Side-chain requirements for a nanobody against a Thermodesulfobium adhesin-like protein

The site posed a mixed chemical problem: its strands presented aromatic and aliphatic side chains among many acidic residues, so a binder had to cover nonpolar surface without stranding charged groups. The target was the surface-adhesin protein E-like domain-containing protein of Thermodesulfobium, and the binder was a 121-residue nanobody. All structures and binding outcomes described here were predicted computationally, not measured.

Target sequence: MEDRWFLGVATEDEDYFIDTRSIQEENGFLEVIIKEVLKTESAKNRELEFIESKINKKVNLDHSLWKWRFNPKNMTYTILSIGYFDSDGKLLLNLKSDESDLHWEEIEPETAAENIFEAVKDVMQNKPERGL

Starting nanobody: QVQLVESGGGLVQAGGSLRLSCAASGFTISVWRMEWYRQAPGKEREGVAVLTAFGHGTRYADSVKGRFTISRDNAKNTVYLQMNSLKPEDTAVYYCNVQHPLRHVFGDNYWGQGTQVTVSA

The two are predicted to dock like this:
């Protein structure tokens, strides 16, 4: 349980945790689950308005899980899916991209995306591979 | 529903400053890519400033770099464009644009109605 969720980026309003057990590399892409926790009431309430408009009922948001795919060859990323969860771990809303028409964003220097990307790479390099 | 409202445009003398606002509702601004565009009469719409998805990265057109600053205020769910050292060639209608990283779920881009900035010589 310890170290599964690595705090990769923290701001006044959001924490982004890396799920270190979700990291995988396939065909030159890096994929990872990032947990977002909104820390202010205003950010939570706005996200709740969005979620509640989609599911037509009142809920309480604890966190969301975002599946990221990085392309290190051209320094871009895309978001594959978002799951929104309450404090009991119940899935409130699940959104998925269309794999046939992904939208890629640049991993720009000194950005949250770069910080997350570098943190993912650091976790991969420090994974215990000597246990064979 | 996503809505964007621009404000803060007006008439200003060259060398002056303006601050544009883009007030957003229906989403949390930090996860959406937010952009300012402008369109001068007889010209194509051009990108001016970008606040990347997750709210931390900024990028600027070469013509405004060092003079314009994009920022956000999460408590007000508002993005700003601070425009300093304005020149007559900055005269345009300025538009706010927002895109969610998961475009296939959220559809096309969302645009505001625009706000006019006029810089007199």
């Amino acid at each position: 349980m310890e170290d599964r969720w690595f705090l990769g980026v923290a701001t006044e309003d959001e924490d982004y945790f890396i799920d270190t057990r979700s990291i995988q590399e396939e065909n030159g892409f890096l994929e990872v689950i990032i947990k977002e926790v909104l820390k202010t009431e205003s950010a939570k309430n706005r996200e709740l308005e969005f979620i509640e408009s989609k599911i037509n009922k009142k809920v309480n948001l604890d966190h969301s899980l975002w599946k990221w795919r990085f392309n290190p060859k051209n320094m871009t990323y895309t978001i594959l899916s978002i799951g929104y969860f309450d404090s009991d771990g119940k899935l409130l809303l699940n959104l998925k991209s269309d794999e046939s028409d992904l939208h890629w964003e640049e991993i720009e220097p000194e950005t949250a995306a770069e910080n997350i990307f570098e943190a993912v790479k650091d976790v991969m390099q420090n994974k215990p591979e000597r246990g064979l | 529903q996503v809505q964007l409202v621009e404000s803060g445009g007006g008439l200003v003398q060259a060398g002056g400053s303006l601050r544009l606002s883009c007030a957003a509702s229906g989403f949390t601004i930090s996860v959406w890519r937010m952009e300012w565009y402008r369109q001068a009469p007889g010209k194509e719409r051009e990108g001016v400033a970008v606040l990347t998805a997750f709210g931390h990265g900024t990028r600027y057109a070469d013509s405004v770099k060092g003079r314009f600053t994009i920022s956000r205020d999460n408590a007000k769910n508002t993005v700003y464009l601070q425009m300093n050292s304005l020149k007559p060639e900055d005269t345009a209608v300025y538009y706010c644009n927002v895109q969610h990283p998961l475009r296939h779920v959220f559809g096309d881009n969302y645009w505001g109605q625009g706000t006019q900035v006029t810089v007199s010589a």

Residues are numbered sequentially along each chain, not by an antibody scheme. Each trial altered the incumbent, meaning the best binder up to that point.

Trial 1. After F54P in CDR2, the binder showed a large gain in predicted affinity over the starting design. Phe54 had rested against target Tyr16, Trp66, Trp68 and Ile79; proline kept the last three and exchanged Tyr16 for Tyr77. Its compact ring may have fitted this aromatic patch more closely while stiffening the loop. The variant became the incumbent.

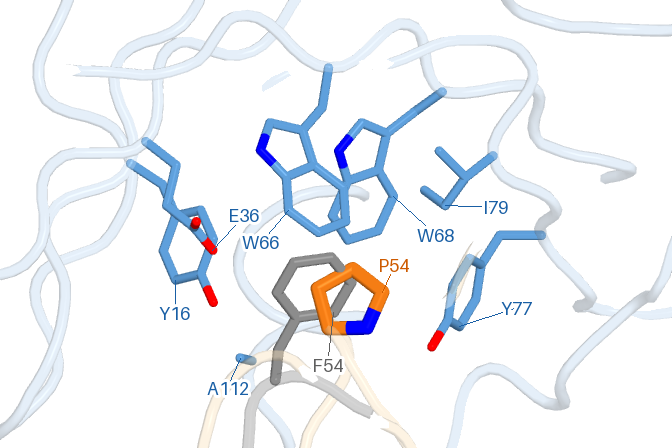
F54P beside target Tyr16, Trp66, Trp68, Tyr77 and Ile79, with the old side chain gray, the new one orange and target residues blue. In every panel, a dashed line is a polar contact in that particular model; only those that persist from model to model count as bonds in the text.

Trial 2. The predicted outcome of L102H in CDR3 was a large loss in target engagement. Binder Leu102 had lain against target Ile79, Ser81, Ile82 and Leu95 through Ser97, whereas the histidine variant could not be placed reliably. A polar ring probably suited this largely aliphatic surface poorly. The incumbent was retained.

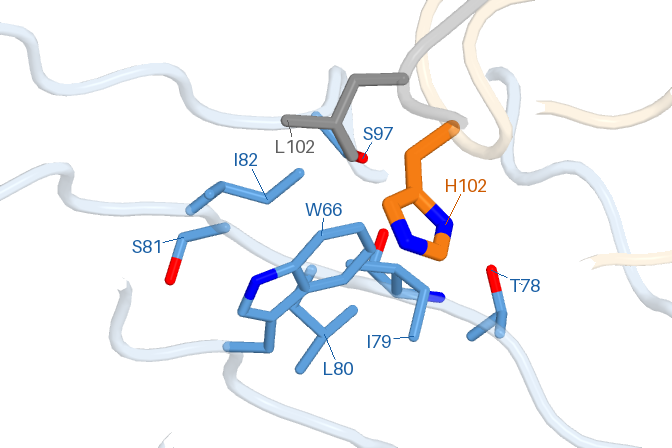
L102H with target Ile79, Ser81, Ile82 and Ser97.

Trial 3. Grafting S30Y+P54I onto the incumbent greatly loosened its modelled grip. In CDR1, Tyr30 touched target Leu38 but gave up the serine's hydrogen bond to target Glu14. Ile54 kept both target tryptophans and reached Tyr16, but lost Tyr77 and Ile79, and the binder shifted on the site. Either substitution could have been responsible, and neither was kept.

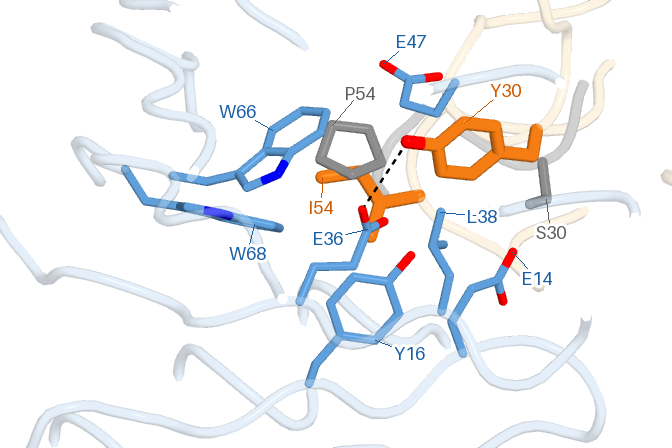
S30Y+P54I with target Glu14, Tyr16, Leu38, Trp66 and Trp68.

Trial 4. According to the prediction, H104L+V105P in CDR3 made the binder better at holding the target. His104 had hydrogen-bonded to target Asp101, and Val105 had touched target Leu95. Leu104 took over that nonpolar contact, while Pro105 had no persistent partner and may instead have shaped the loop. Their contributions were not separated, and both were carried forward.

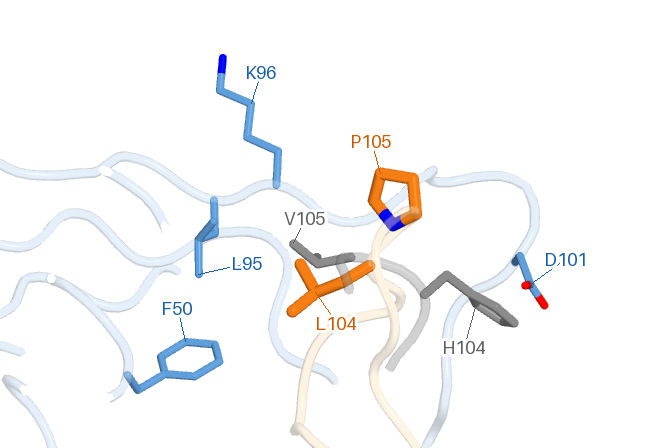
H104L+V105P with target Phe50, Leu95, Lys96 and Asp101.

Trial 5. After P54Y+P101V, predicted affinity fell far below that of the incumbent. Both prolines had contacted target Trp66 and Ile79, one from CDR2 and the other from CDR3, and no dependable complex emerged without them. Added bulk or lost rigidity could explain this, though neither position was tested alone here. The pair was discarded.

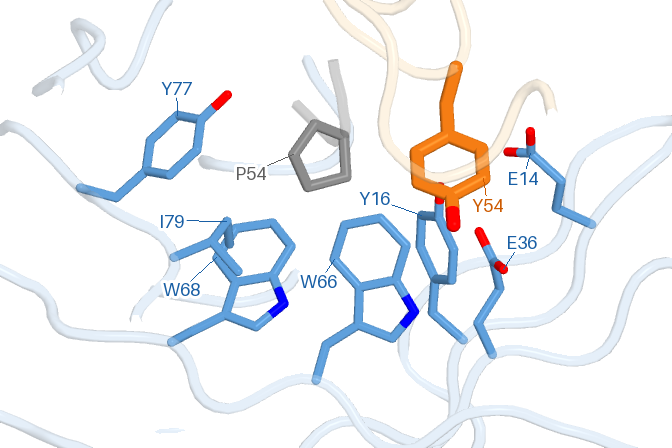
P54Y with target Tyr16, Trp66, Trp68, Tyr77 and Ile79.

Trial 6. The computed outcome of T52I in CDR2 was a large loss in engagement. Thr52 had sat against target Glu105, and the variant's binding position was uncertain. Replacing a small hydroxyl-bearing side chain with a larger hydrocarbon was plausibly unfavorable beside a carboxylate. Threonine stayed.

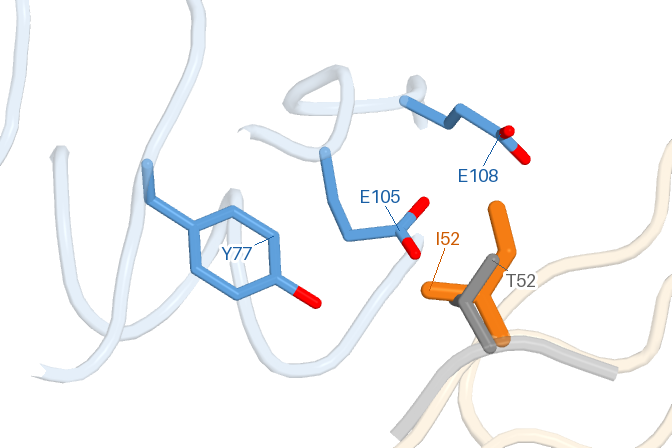
T52I with target Tyr77, Glu105 and Glu108.

Trial 7. Introducing L102A sharply weakened the incumbent's predicted grip. The leucine had spanned target Ile79 through Ile82 and Leu95; with alanine, no reliable arrangement was found. A methyl group was presumably too short to cover that surface, suggesting that nonpolar character alone was insufficient. The substitution was dropped.

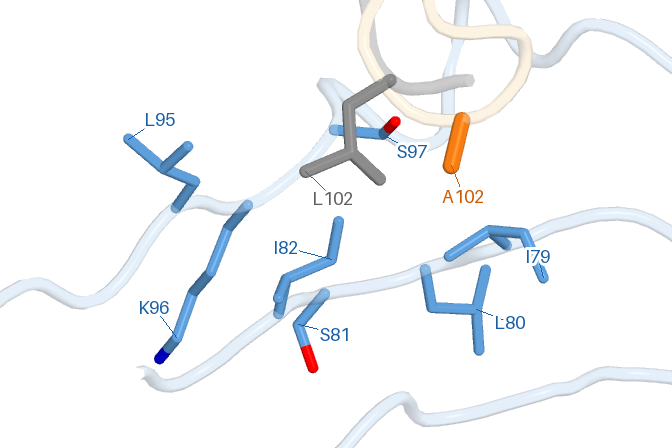
L102A with target Ile79, Leu80, Ser81, Ile82 and Leu95.

Trial 8. According to the prediction, G55K in CDR2 made the binder much worse at holding the target. The Gly55 backbone had hydrogen-bonded to target Tyr77 and to the main chain of Ala112 and Ala113. Lysine merely leaned on target Thr11 and Ala112, and neighboring binder Pro54 lost target Trp66 and Ile79. Having no side chain probably let the loop approach closely, and glycine was retained.

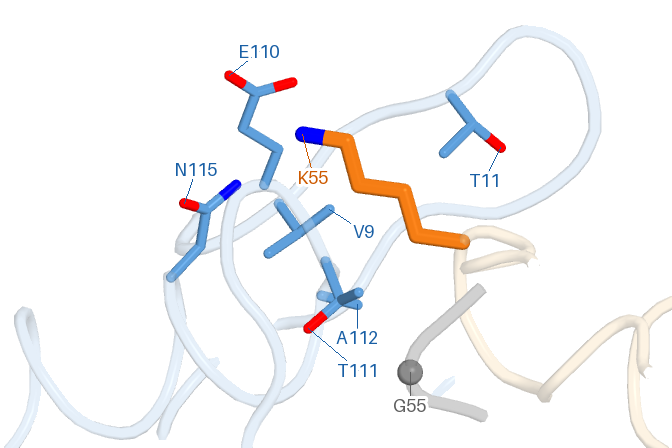
G55K with target Val9, Thr11, Thr111 and Ala112.

Trial 9. After L102Q, the binder showed a large loss in predicted affinity. The leucine's fit against target Ile79 through Ile82 and Leu95 gave way to an ill-defined complex. Glutamine offered ample reach, so its polar amide was the likelier difficulty. The incumbent stood.

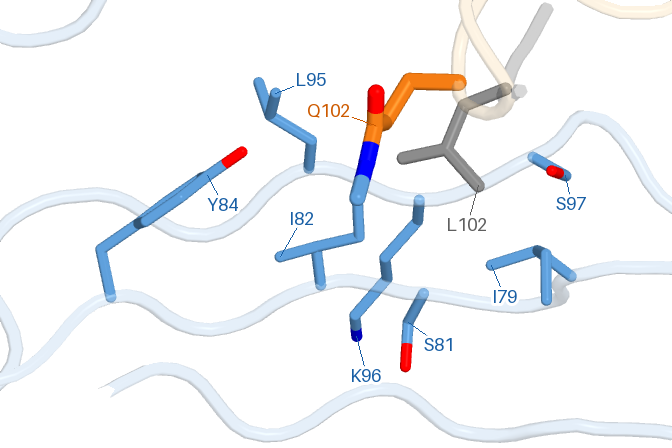
L102Q with target Ile79, Ser81, Ile82 and Leu95.

Trial 10. For G26P+Q99W, the modelled outcome was a large loss in engagement. Gly26 in CDR1 had only grazed target Arg46, Glu49 and Phe50, as Gln99 in CDR3 had target His103. The variant could not be positioned with confidence, and these marginal contacts did not explain why. Neither substitution was kept.

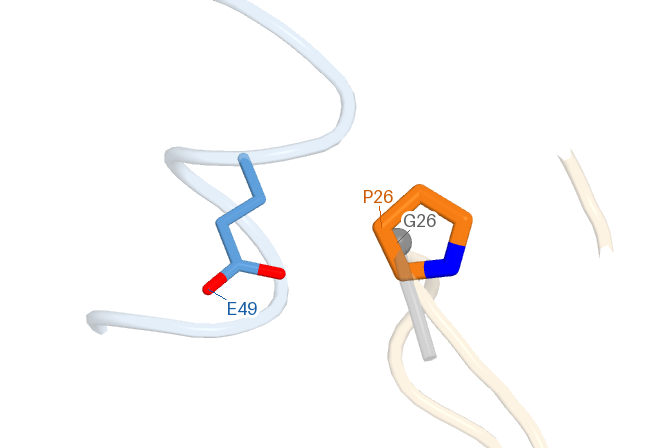
G26P with target Glu49.

Trial 11. Grafting F106G onto the incumbent's CDR3 improved its predicted grip. Phe106 had contacted target Phe50, Lys54 and Leu95, whereas glycine made no lasting contact. Elsewhere, binder Val31 and Arg33 met target Glu14 and His103, respectively, and binder Pro101 left target Ile79. These changes did not clearly explain the gain, although glycine may have relieved loop strain. The variant became the incumbent.

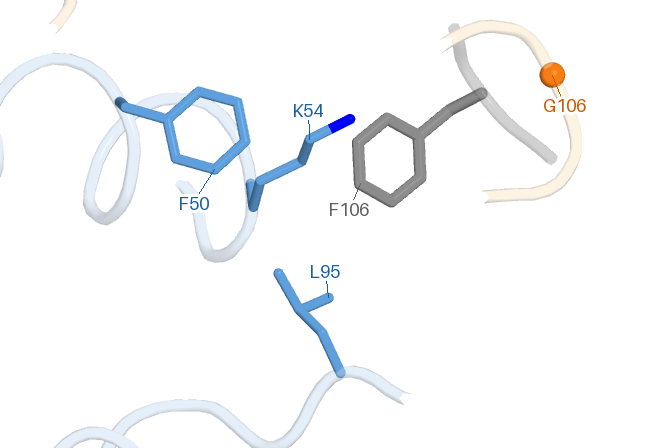
F106G with target Phe50, Lys54 and Leu95.

Trial 12. The prediction indicated that F27D+P54W made the binder much worse at holding the target. In CDR1, Phe27 had only brushed target Arg46 and Glu47, and Asp27 instead met target Phe50. Trp54 kept target Trp66 and Trp68 but lost Tyr16, Tyr77 and Ile79. The larger ring may have fitted poorly, but the aspartate could also have contributed. Both were discarded.

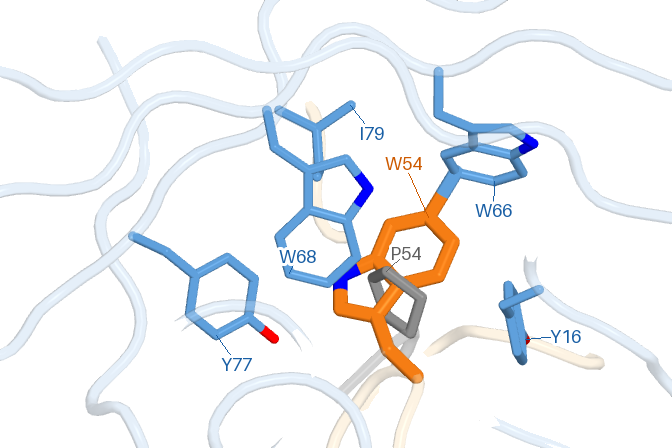
P54W with target Tyr16, Trp66, Trp68, Tyr77 and Ile79.

Trial 13. After T28R+R103A, the binder showed a gain in predicted affinity. In CDR1, Thr28 had hydrogen-bonded to the target backbone at Ala43 and Glu47. Arg28 instead formed salt bridges with target Glu14, Glu36 and Glu47 and lay along Leu38, Ala43 and Arg46. In CDR3, Ala103 lost the arginine's salt bridge to target Asp101 but preserved backbone hydrogen bonds to target Ser97 and Asp98. Charge pairing at the glutamate cluster was a plausible cause, although neither substitution was tested alone. Both were carried forward.

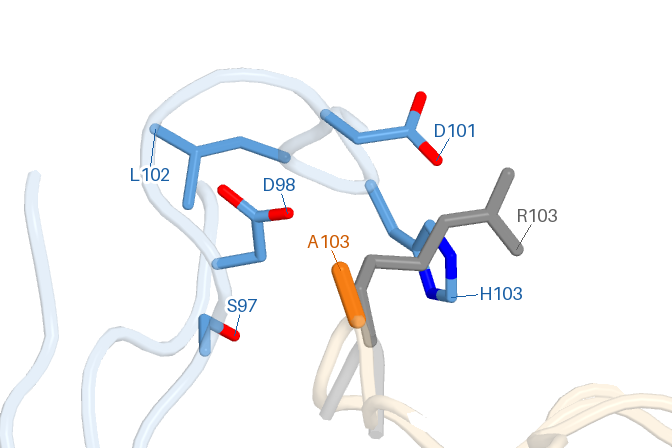
R103A with target Ser97, Asp98, Asp101 and His103.

Trial 14. The predicted outcome of L102Y was a large loss in engagement. The leucine had covered target Ile79 through Ile82 and Leu95 through Ser97. Tyrosine kept only Ile79 of these and turned toward target Thr78 and His103, while binder Gln99 lost its hydrogen bond to that histidine. The flat ring apparently could not occupy the leucine's place, and it was not kept.

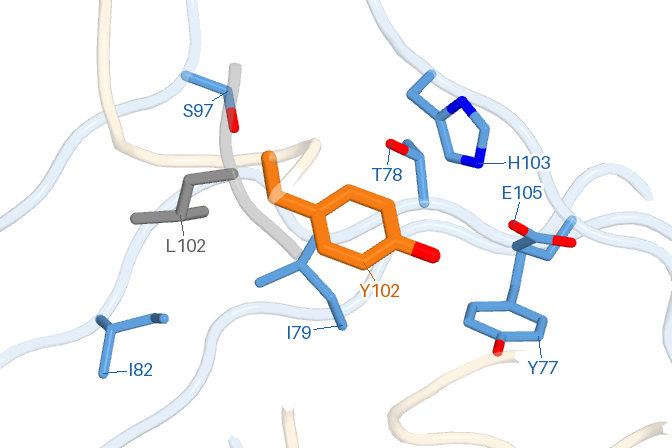
L102Y with target Thr78, Ile79, Ile82 and His103.

Trial 15. Introducing L102W loosened the incumbent's modelled grip. Tryptophan likewise left most of the leucine's partners, settling against target Thr78, Ile79, His103 and Glu105. A new salt bridge between binder Asp108 and target Lys54 may have made the loss milder than with tyrosine. The incumbent was retained.

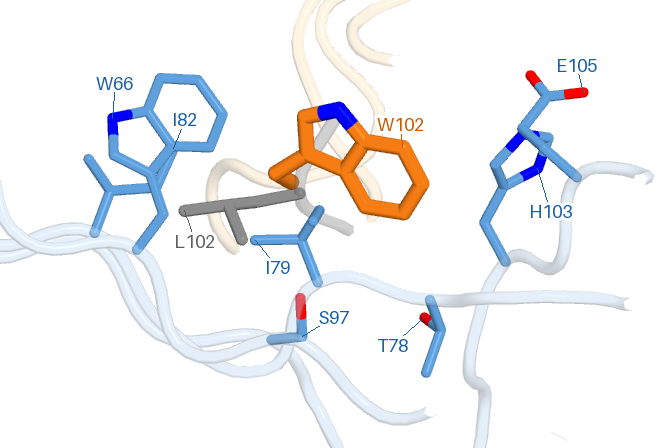
L102W with target Thr78, Ile79, His103 and Glu105.

The best design overall came from trial 13. It carried T28R+F54P+R103A+H104L+V105P+F106G, had a confidently modelled interface, and was predicted to bind far better than the starting nanobody.

Final nanobody: QVQLVESGGGLVQAGGSLRLSCAASGFRISVWRMEWYRQAPGKEREGVAVLTAPGHGTRYADSVKGRFTISRDNAKNTVYLQMNSLKPEDTAVYYCNVQHPLALPGGDNYWGQGTQVTVSA

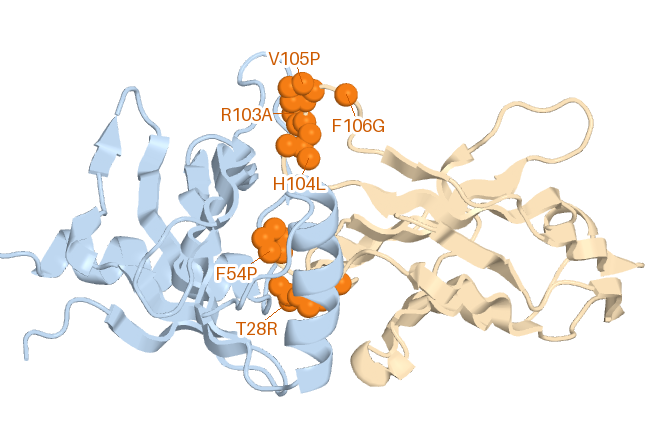
The whole final complex, with the target pale blue, the binder pale orange and side chains that differ from the start as orange spheres.

Taken together, the predictions favored closely fitting nonpolar side chains on the target's strands. The clearest preference was for leucine at binder position 102, against target Ile79, Ile82 and Leu95, where smaller, polar and aromatic replacements all fared worse. At binder position 54, proline was favored over phenylalanine against target Trp66, Trp68 and Tyr77; other larger residues also lost ground, though only in paired substitutions. Nearby, the binder did best with Gly55 for backbone hydrogen bonding and Thr52 beside target Glu105, arguing against a long side chain at the first position or a larger hydrophobe at the second.

Around this core, the favored binder had Arg28 facing the target's glutamate cluster, Ala103 bonding through its backbone, and Leu104 on target Leu95 followed by proline, each supported only as part of a pair. Glycine was preferred to phenylalanine at binder position 106. Added aromatic bulk was best avoided at the positions tried, since every variant that introduced tyrosine or tryptophan was predicted to bind more weakly.